# An antibody Fv against a Lacticaseibacillus DUF2969 protein

Our target is a DUF2969 domain-containing protein from Lacticaseibacillus: MAKERNINITMDSVQRGGKTVSVLLDGKNEIGSIEPAGSKFAAFLIGEDAPQNFKSEDEAVNFLIAGYHLHRH

We start from this antibody Fv: VH: QVQLVQSGSEVKKPGASVTVSCKASGYTDNSYVIHWVRQAPGQGLEWIGWIDFEIAFTNYGQKFEDRVSMTRETSISTAYMELRSLRSDDTAVYYCLTRDLDEGGTLYYWGQGTLVTVSS VL: DIQMTQSPSTLSASVGDRVTITCRASQTIKNKHAWYQQKPGKAPNILIYKTSNLQNGVPARFSGGGSGTEFTLTISGLQPDDFATYYCQQSRSGSLTFGQGTKVEIK

Numbering runs sequentially along each chain, without an antibody numbering scheme. Binder residues are called heavy-chain or light-chain, and all others belong to the target. The structures here are modeled, so every effect on binding is a prediction and none is a measurement.

The site centers on a helical stretch of the target, from Glu59 to His71. Around it lie strand residues such as Phe54 and loops carrying Arg5, Glu48 and Arg72.

In the starting design, CDR-H2 lies along the helix: heavy-chain Trp50 covers Ala66 and Leu70, and heavy-chain Asp52 and Glu54 hydrogen-bond to His69. Heavy-chain Val33 touches His69 and Leu70, heavy-chain Arg99 reaches the backbone of Leu70, and light-chain Arg92 forms a salt bridge with Glu48. This design is our first lead, and we compare each variant with the current lead.

## The CDR3 loops

The model suggests that heavy-chain Glu103→Pro together with light-chain Gly94→Leu leaves affinity lower than before. The glutamate has no steady target contact, and the glycine only grazes Leu70 and His71. With both replaced, the complex has no reliable placement, so contacts cannot explain the loss. Proline may restrict the shape of CDR-H3, but we cannot separate the two substitutions, and we keep neither.

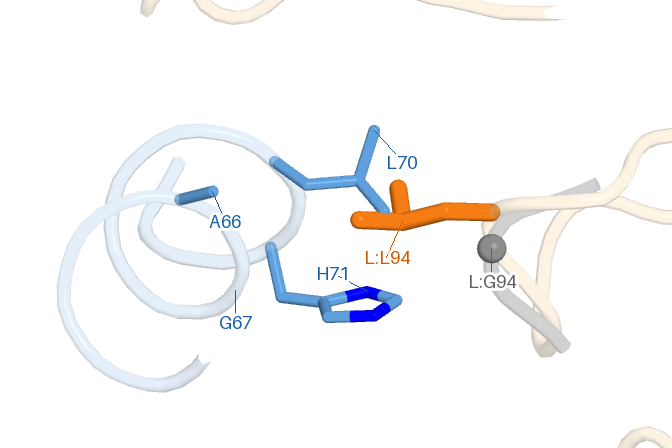
Light-chain Gly94→Leu, laid onto the earlier pose near Ala66, Leu70 and His71, with the old side chain gray, the new one orange and target residues blue. Only one of the repeated predictions is pictured each time, with dashes for its possible hydrogen bonds; some don't hold up in repeat predictions, and the text doesn't count them.

## CDR-H2 along the helix

For this binder, heavy-chain Glu54→Gln is predicted to help binding. The glutamate rests against His69 and hydrogen-bonds to it. Glutamine still touches His69, but also meets Asn6 and moves its hydrogen bond there, while heavy-chain Phe57 loses contact with Ala66. An amide keeps the same reach, can both donate and accept hydrogen bonds, and may be easier to bury than a charge. This becomes the current lead.

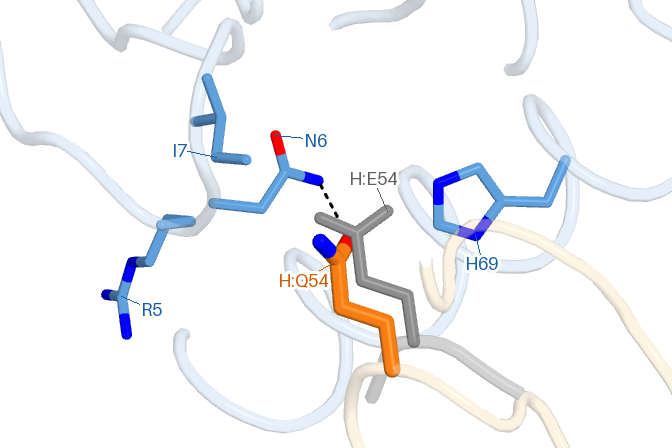
Heavy-chain Glu54→Gln, with the target's Arg5, Asn6, Ile7 and His69.

Next door we examine heavy-chain Ile55→Val, and the computed result is a gain over the current lead. Both side chains sit against Asn62 and Ile65, so the difference shows up nearby: heavy-chain Phe57 regains Ala66 and reaches the target's Phe54. Removing one methyl group plausibly lets the loop settle closer to the helix. We carry Val55 forward in the heavy chain, along with Gln54.

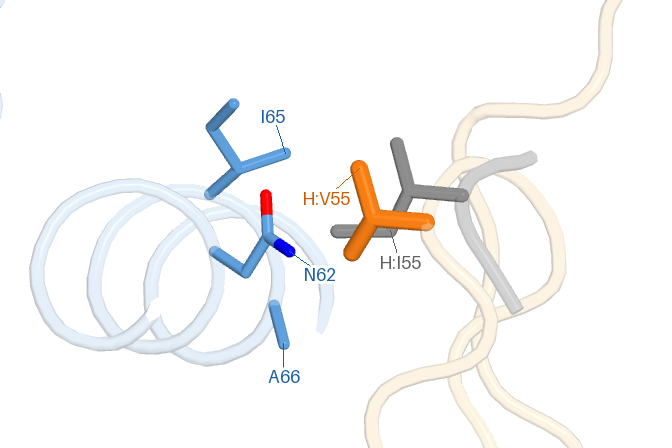
Heavy-chain Ile55→Val, with the target's Asn62, Ile65 and Ala66.

## Around His69

All told, the heavy-chain Ser31→Lys variant is expected to bind much more weakly. This CDR-H1 serine lies against His69, and its backbone hydrogen-bonds to Arg72. With lysine, the model finds no dependable arrangement of the complex. A long, positive side chain may be hard to fit so near Arg5 and Arg72, although we have no trustworthy structure to check that against. Serine stays.

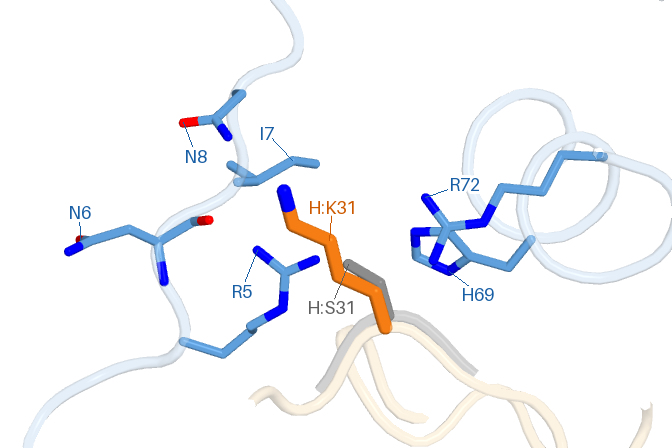
Heavy-chain Ser31→Lys, laid onto the earlier pose near Arg5, Asn6, Ile7, His69 and Arg72.

Once heavy-chain Asp52→Glu is made, the modeled interaction is undermined. Like aspartate, glutamate touches Ala66 and His69 and hydrogen-bonds to His69. Its surroundings change, however. Heavy-chain Asp29 and Asn30 pick up contacts between Arg5 and Ile7, while heavy-chain Ser31 loses its bond to Arg72, and heavy-chain Val33 and Arg99 let go of His69. The extra methylene seems to shift the binder away from the end of the helix, and we keep aspartate.

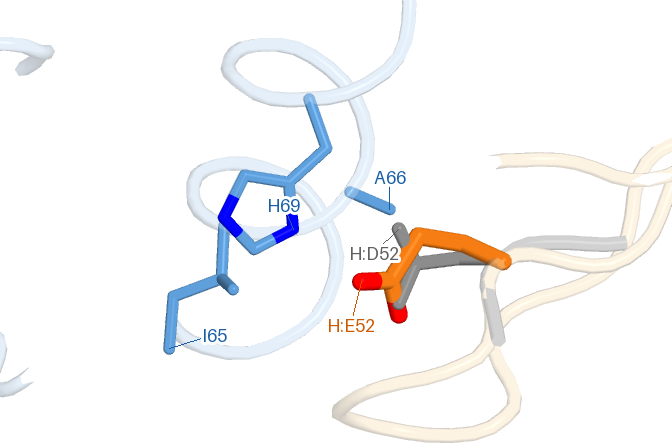
Heavy-chain Asp52→Glu, with the target's Ile65, Ala66 and His69.

## The Glu48 edge

Predicted binding after light-chain Ser93→Arg remains comparable. The CDR-L3 serine only brushes His71, whereas arginine forms a salt bridge with Glu48. Why might a new ion pair bring no gain? At an exposed edge, its attraction can be offset by the cost of displacing water and immobilizing a long side chain. The current lead is unchanged.

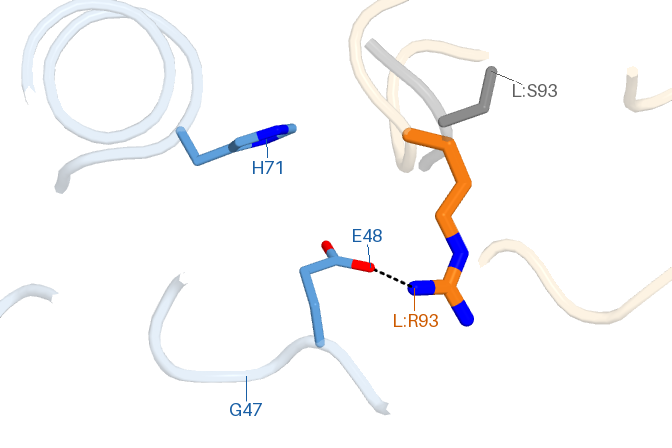
Light-chain Ser93→Arg, with the target's Gly47, Glu48 and His71.

## CDR-H2 and CDR-L3 on the helix

The model suggests that heavy-chain Gln54→Asp lowers affinity. In the current lead the glutamine simply leans on His69, and aspartate does the same, while across the interface light-chain Arg92 loses its salt bridge to Glu48. The local contacts explain little. Still, both acids at this position fare worse than glutamine, which points to a preference for a neutral side chain. We retain glutamine.

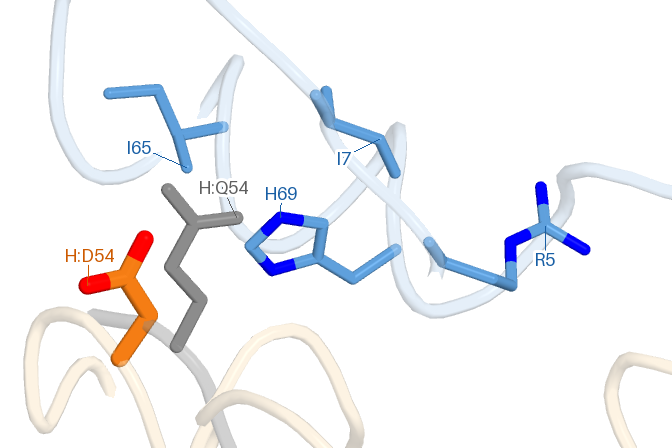
Heavy-chain Gln54→Asp, with the target's Arg5, Ile7, Ile65 and His69.

Light-chain Gly94→Pro is expected to hinder binding. Proline makes a firmer contact with Leu70 than glycine does, but heavy-chain Val33 loses His69 and light-chain Arg92 loses Glu48. Its ring constrains the backbone, which may reshape CDR-L3 and cost more than the added contact is worth. We set this variant aside.

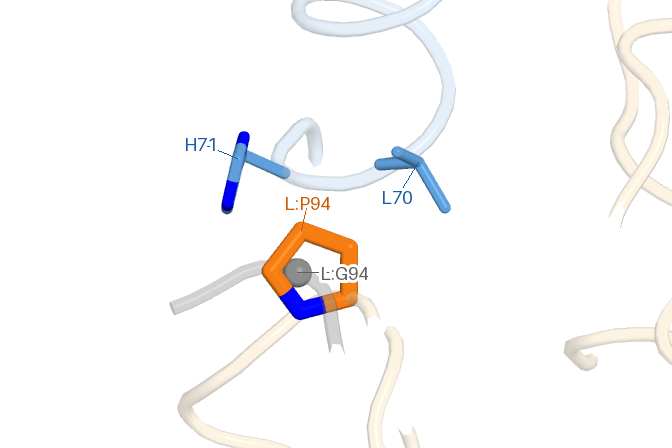
Light-chain Gly94→Pro, with the target's Leu70 and His71.

For heavy-chain Val55→Leu, the predicted result is a large loss relative to the current lead. Valine sits against Asn62 and Ile65, but leucine yields no credible docked arrangement. Leucine and isoleucine are the same size, so shape probably matters as well as volume. Valine and isoleucine both branch close to the backbone, whereas leucine carries its bulk farther out, where it may crowd the helix. Valine remains.

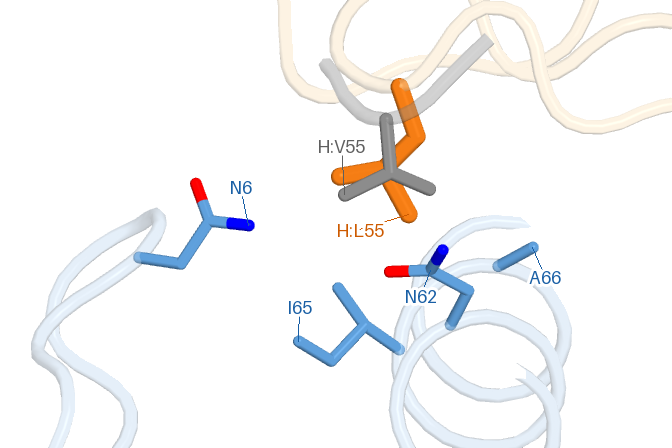
Heavy-chain Val55→Leu, with the target's Asn6, Asn62, Ile65 and Ala66.

Overall, the light-chain Ser91→Leu variant is modeled as binding about the same. Serine makes only glancing contact with His71, and leucine has no persistent target contact. The salt bridge from light-chain Arg92 to Glu48 disappears here too, with no evident penalty, so its loss alone is unlikely to explain other setbacks. We stay with the current lead.

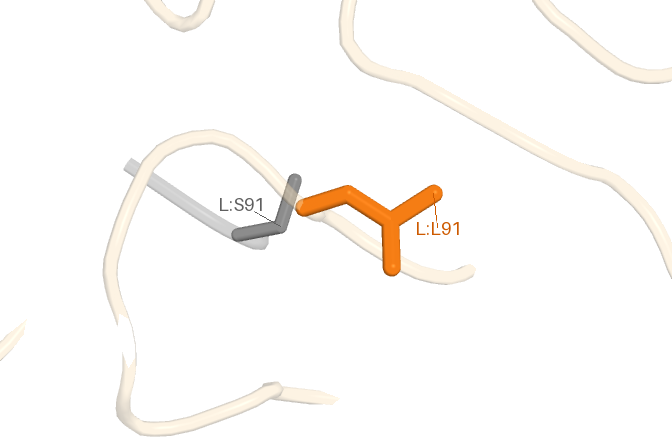
Light-chain Ser91→Leu, with no target residue close enough to be drawn.

With heavy-chain Phe57→Ser, the predicted interaction is severely undermined. The aromatic ring covers a patch formed by the target's Phe54, Asn62, Phe63 and Ala66, while serine scarcely reaches Asn62 and Ala66. Heavy-chain Val33 also loses His69, and new CDR-H1 contacts with Arg5 and Ile7 do not compensate. A small hydroxyl side chain evidently cannot replace that broad nonpolar surface, so we keep the ring.

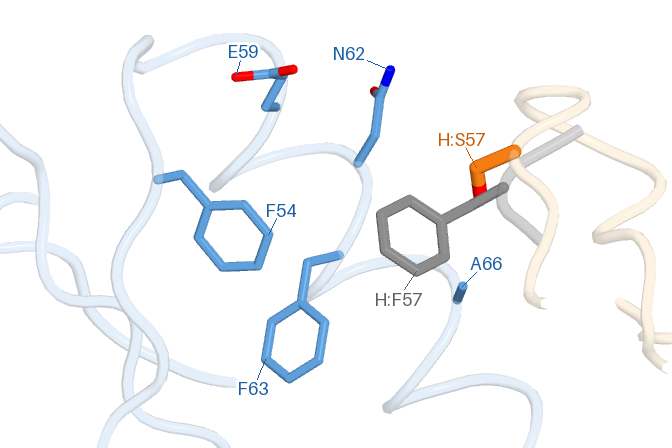
Heavy-chain Phe57→Ser, with the target's Phe54, Glu59, Asn62, Phe63 and Ala66.

## CDR-H1 and the end of the helix

Modeled binding deteriorates after heavy-chain Ser31→Asn combined with heavy-chain Arg99→Pro. Asparagine touches Ile7 and His69 and hydrogen-bonds to His69, but the serine's backbone bond to Arg72 is gone. Heavy-chain His35 gains contact with Leu70.

In the current lead, the arginine hydrogen-bonds to the backbone of His69, Leu70 and Arg72, despite lying near Arg72's positive charge. Proline cannot donate such bonds and only skims Leu70. That is a plausible cause of the loss, but this pair does not isolate it. Neither substitution goes forward.

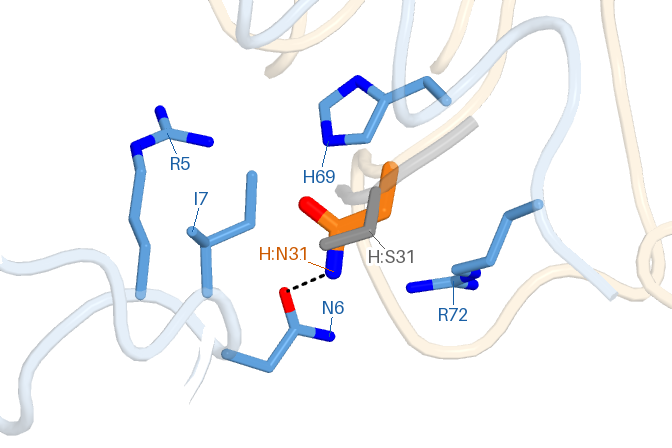
Heavy-chain Ser31→Asn, with the target's Arg5, Asn6, Ile7, His69 and Arg72.

The model puts affinity lower for heavy-chain Asp29→Glu paired with heavy-chain Ser31→Thr. Glutamate contacts Asn6, where aspartate contacts Arg5. Threonine keeps the contact with His69 and bonds to Arg72 through its side chain instead of its backbone, and light-chain Arg92 loses Glu48. Each substitution adds a carbon, perhaps disturbing a close fit, but the contacts offer no clear cause. We drop both.

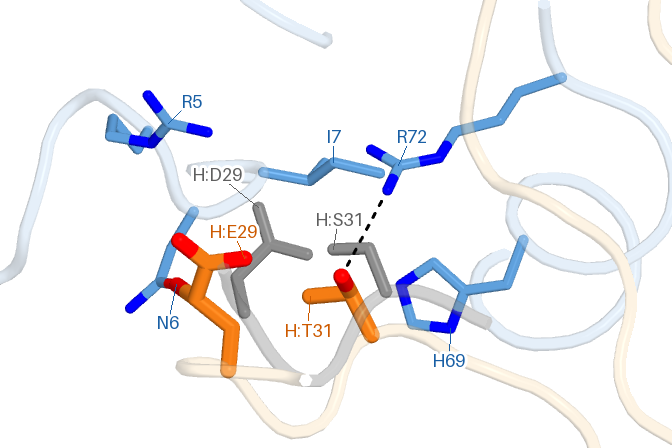
Heavy-chain Asp29→Glu and Ser31→Thr, with the target's Arg5, Asn6, Ile7, His69 and Arg72.

On its own, heavy-chain Ser31→Ile hinders binding in the model. Isoleucine holds neither of serine's contacts, with His69 or Arg72, and finds no lasting replacement, although heavy-chain Leu101 now touches His69. Every larger residue tried here appears in a variant predicted to be weaker, two of them as single substitutions. The position seems to suit a small side chain, and serine stays.

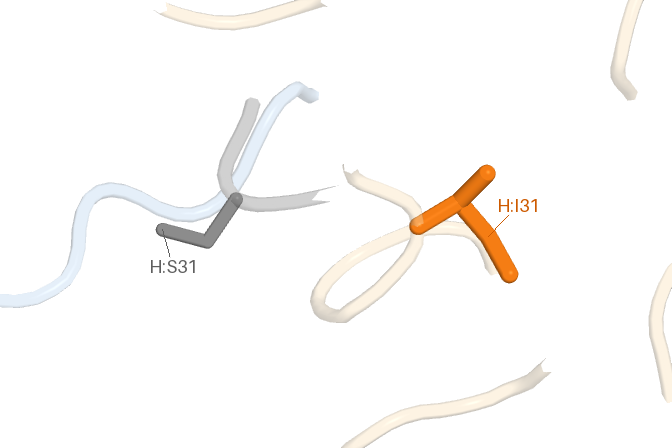
Heavy-chain Ser31→Ile, with the old binder laid onto the new pose and no target residue close enough to be drawn.

## The rim of the site

When we examine heavy-chain Gly104→Asn, the computed result is parity with the current lead. The glycine backbone in CDR-H3 hydrogen-bonds to His73, and asparagine has no stable contact. His73 ends the target sequence and may be mobile, which would make that bond easy to give up. We do not adopt the substitution.

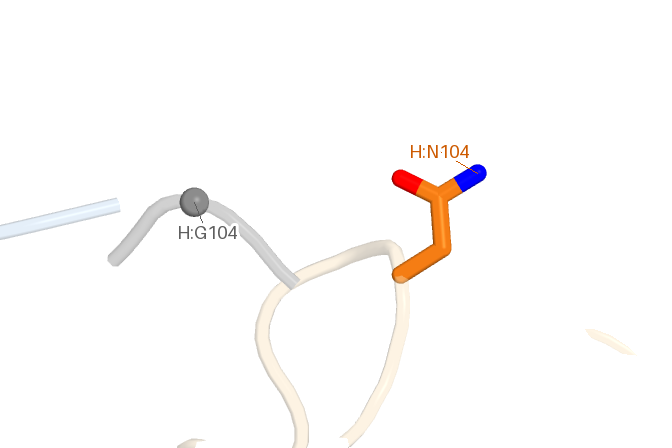
Heavy-chain Gly104→Asn, with the old binder laid onto the new pose and no target residue close enough to be drawn.

All told, the heavy-chain Asn30→Tyr variant is predicted to bind much as before. Neither side chain engages the target consistently. This CDR-H1 position apparently has room for a large ring but offers it no partner, and the current lead stands.

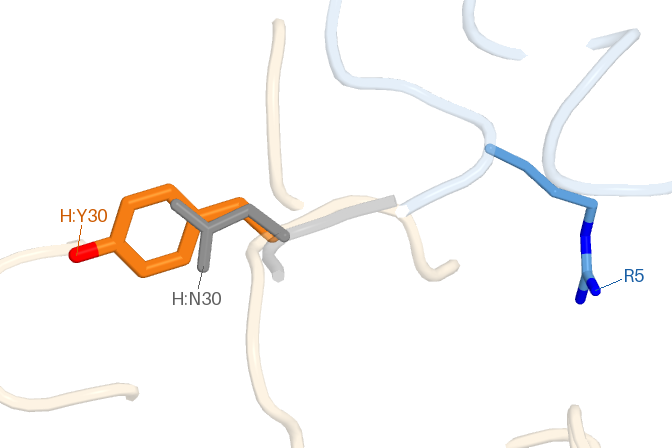
Heavy-chain Asn30→Tyr, with the target's Arg5.

## The CDR3 loops at Arg72 and Phe63

Once heavy-chain Leu101→Asp and light-chain Gly94→Leu are made together, the predicted interaction is strengthened. The heavy-chain leucine hardly meets Arg72, whereas aspartate forms a salt bridge with it. In the light chain, leucine reaches Phe63, where glycine only grazes Leu70 and His71. The backbones of light-chain Arg92 and Ser93 now hydrogen-bond to His71, and heavy-chain Arg99 also rests on Leu70.

The chemistry fits in both places, with an acid facing a base and a nonpolar side chain facing a ring. Neither substitution is tested alone, though, and the same light-chain leucine fares worse when paired with heavy-chain Pro103. We credit the pair and carry both forward.

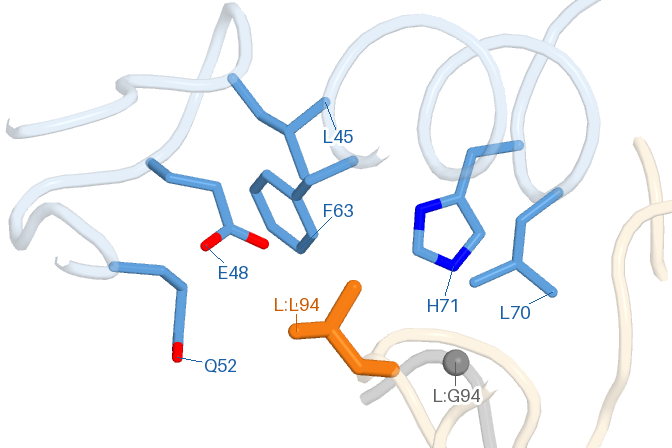
Light-chain Gly94→Leu, with the target's Leu45, Glu48, Gln52, Phe63, Leu70 and His71.

## The assembled interface

The best design overall combines heavy-chain Glu54→Gln, Ile55→Val and Leu101→Asp with light-chain Gly94→Leu. It is predicted to bind far better than the start, with moderate confidence in its modeled interface.

Its sequence is: VH: QVQLVQSGSEVKKPGASVTVSCKASGYTDNSYVIHWVRQAPGQGLEWIGWIDFQVAFTNYGQKFEDRVSMTRETSISTAYMELRSLRSDDTAVYYCLTRDDDEGGTLYYWGQGTLVTVSS VL: DIQMTQSPSTLSASVGDRVTITCRASQTIKNKHAWYQQKPGKAPNILIYKTSNLQNGVPARFSGGGSGTEFTLTISGLQPDDFATYYCQQSRSLSLTFGQGTKVEIK

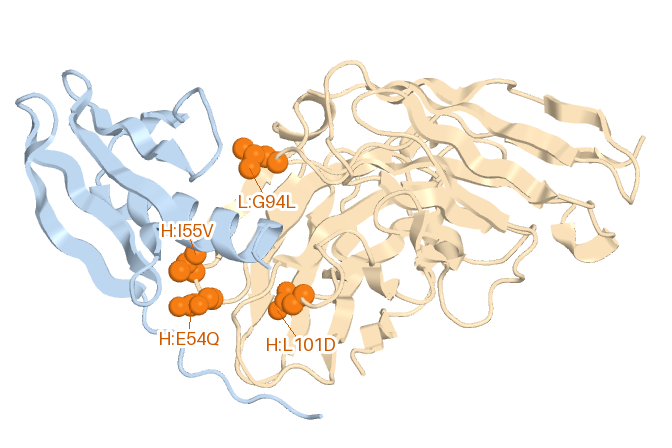
The whole final complex, with the target pale blue, the binder pale orange and side chains that differ from the start as orange spheres.

So what does this target want? The predictions favor close nonpolar coverage of its helix, with an aromatic ring at heavy-chain 57 over the target's Phe54, Phe63 and Ala66, and a compact valine at heavy-chain 55 against Asn62 and Ile65. Heavy-chain Trp50 and Val33 cover Leu70, though neither is varied here.

Around His69, they favor a small serine at heavy-chain 31, a short acid at heavy-chain 52 and a neutral amide at heavy-chain 54. Near the helix end, the favored design keeps heavy-chain Arg99 bonded to the target backbone, and combines an acid at heavy-chain 101 for Arg72 with a leucine at light-chain 94 for Phe63.

The predictions argue against extra bulk at heavy-chain 31, 52 or 55, an acid at heavy-chain 54, and removal of the ring at heavy-chain 57. They also counsel caution with proline in the CDR3 loops, although only light-chain Pro94 is tested alone. An added salt bridge to Glu48 or more bulk at the rim brings no predicted gain, so the fit along the helix comes first.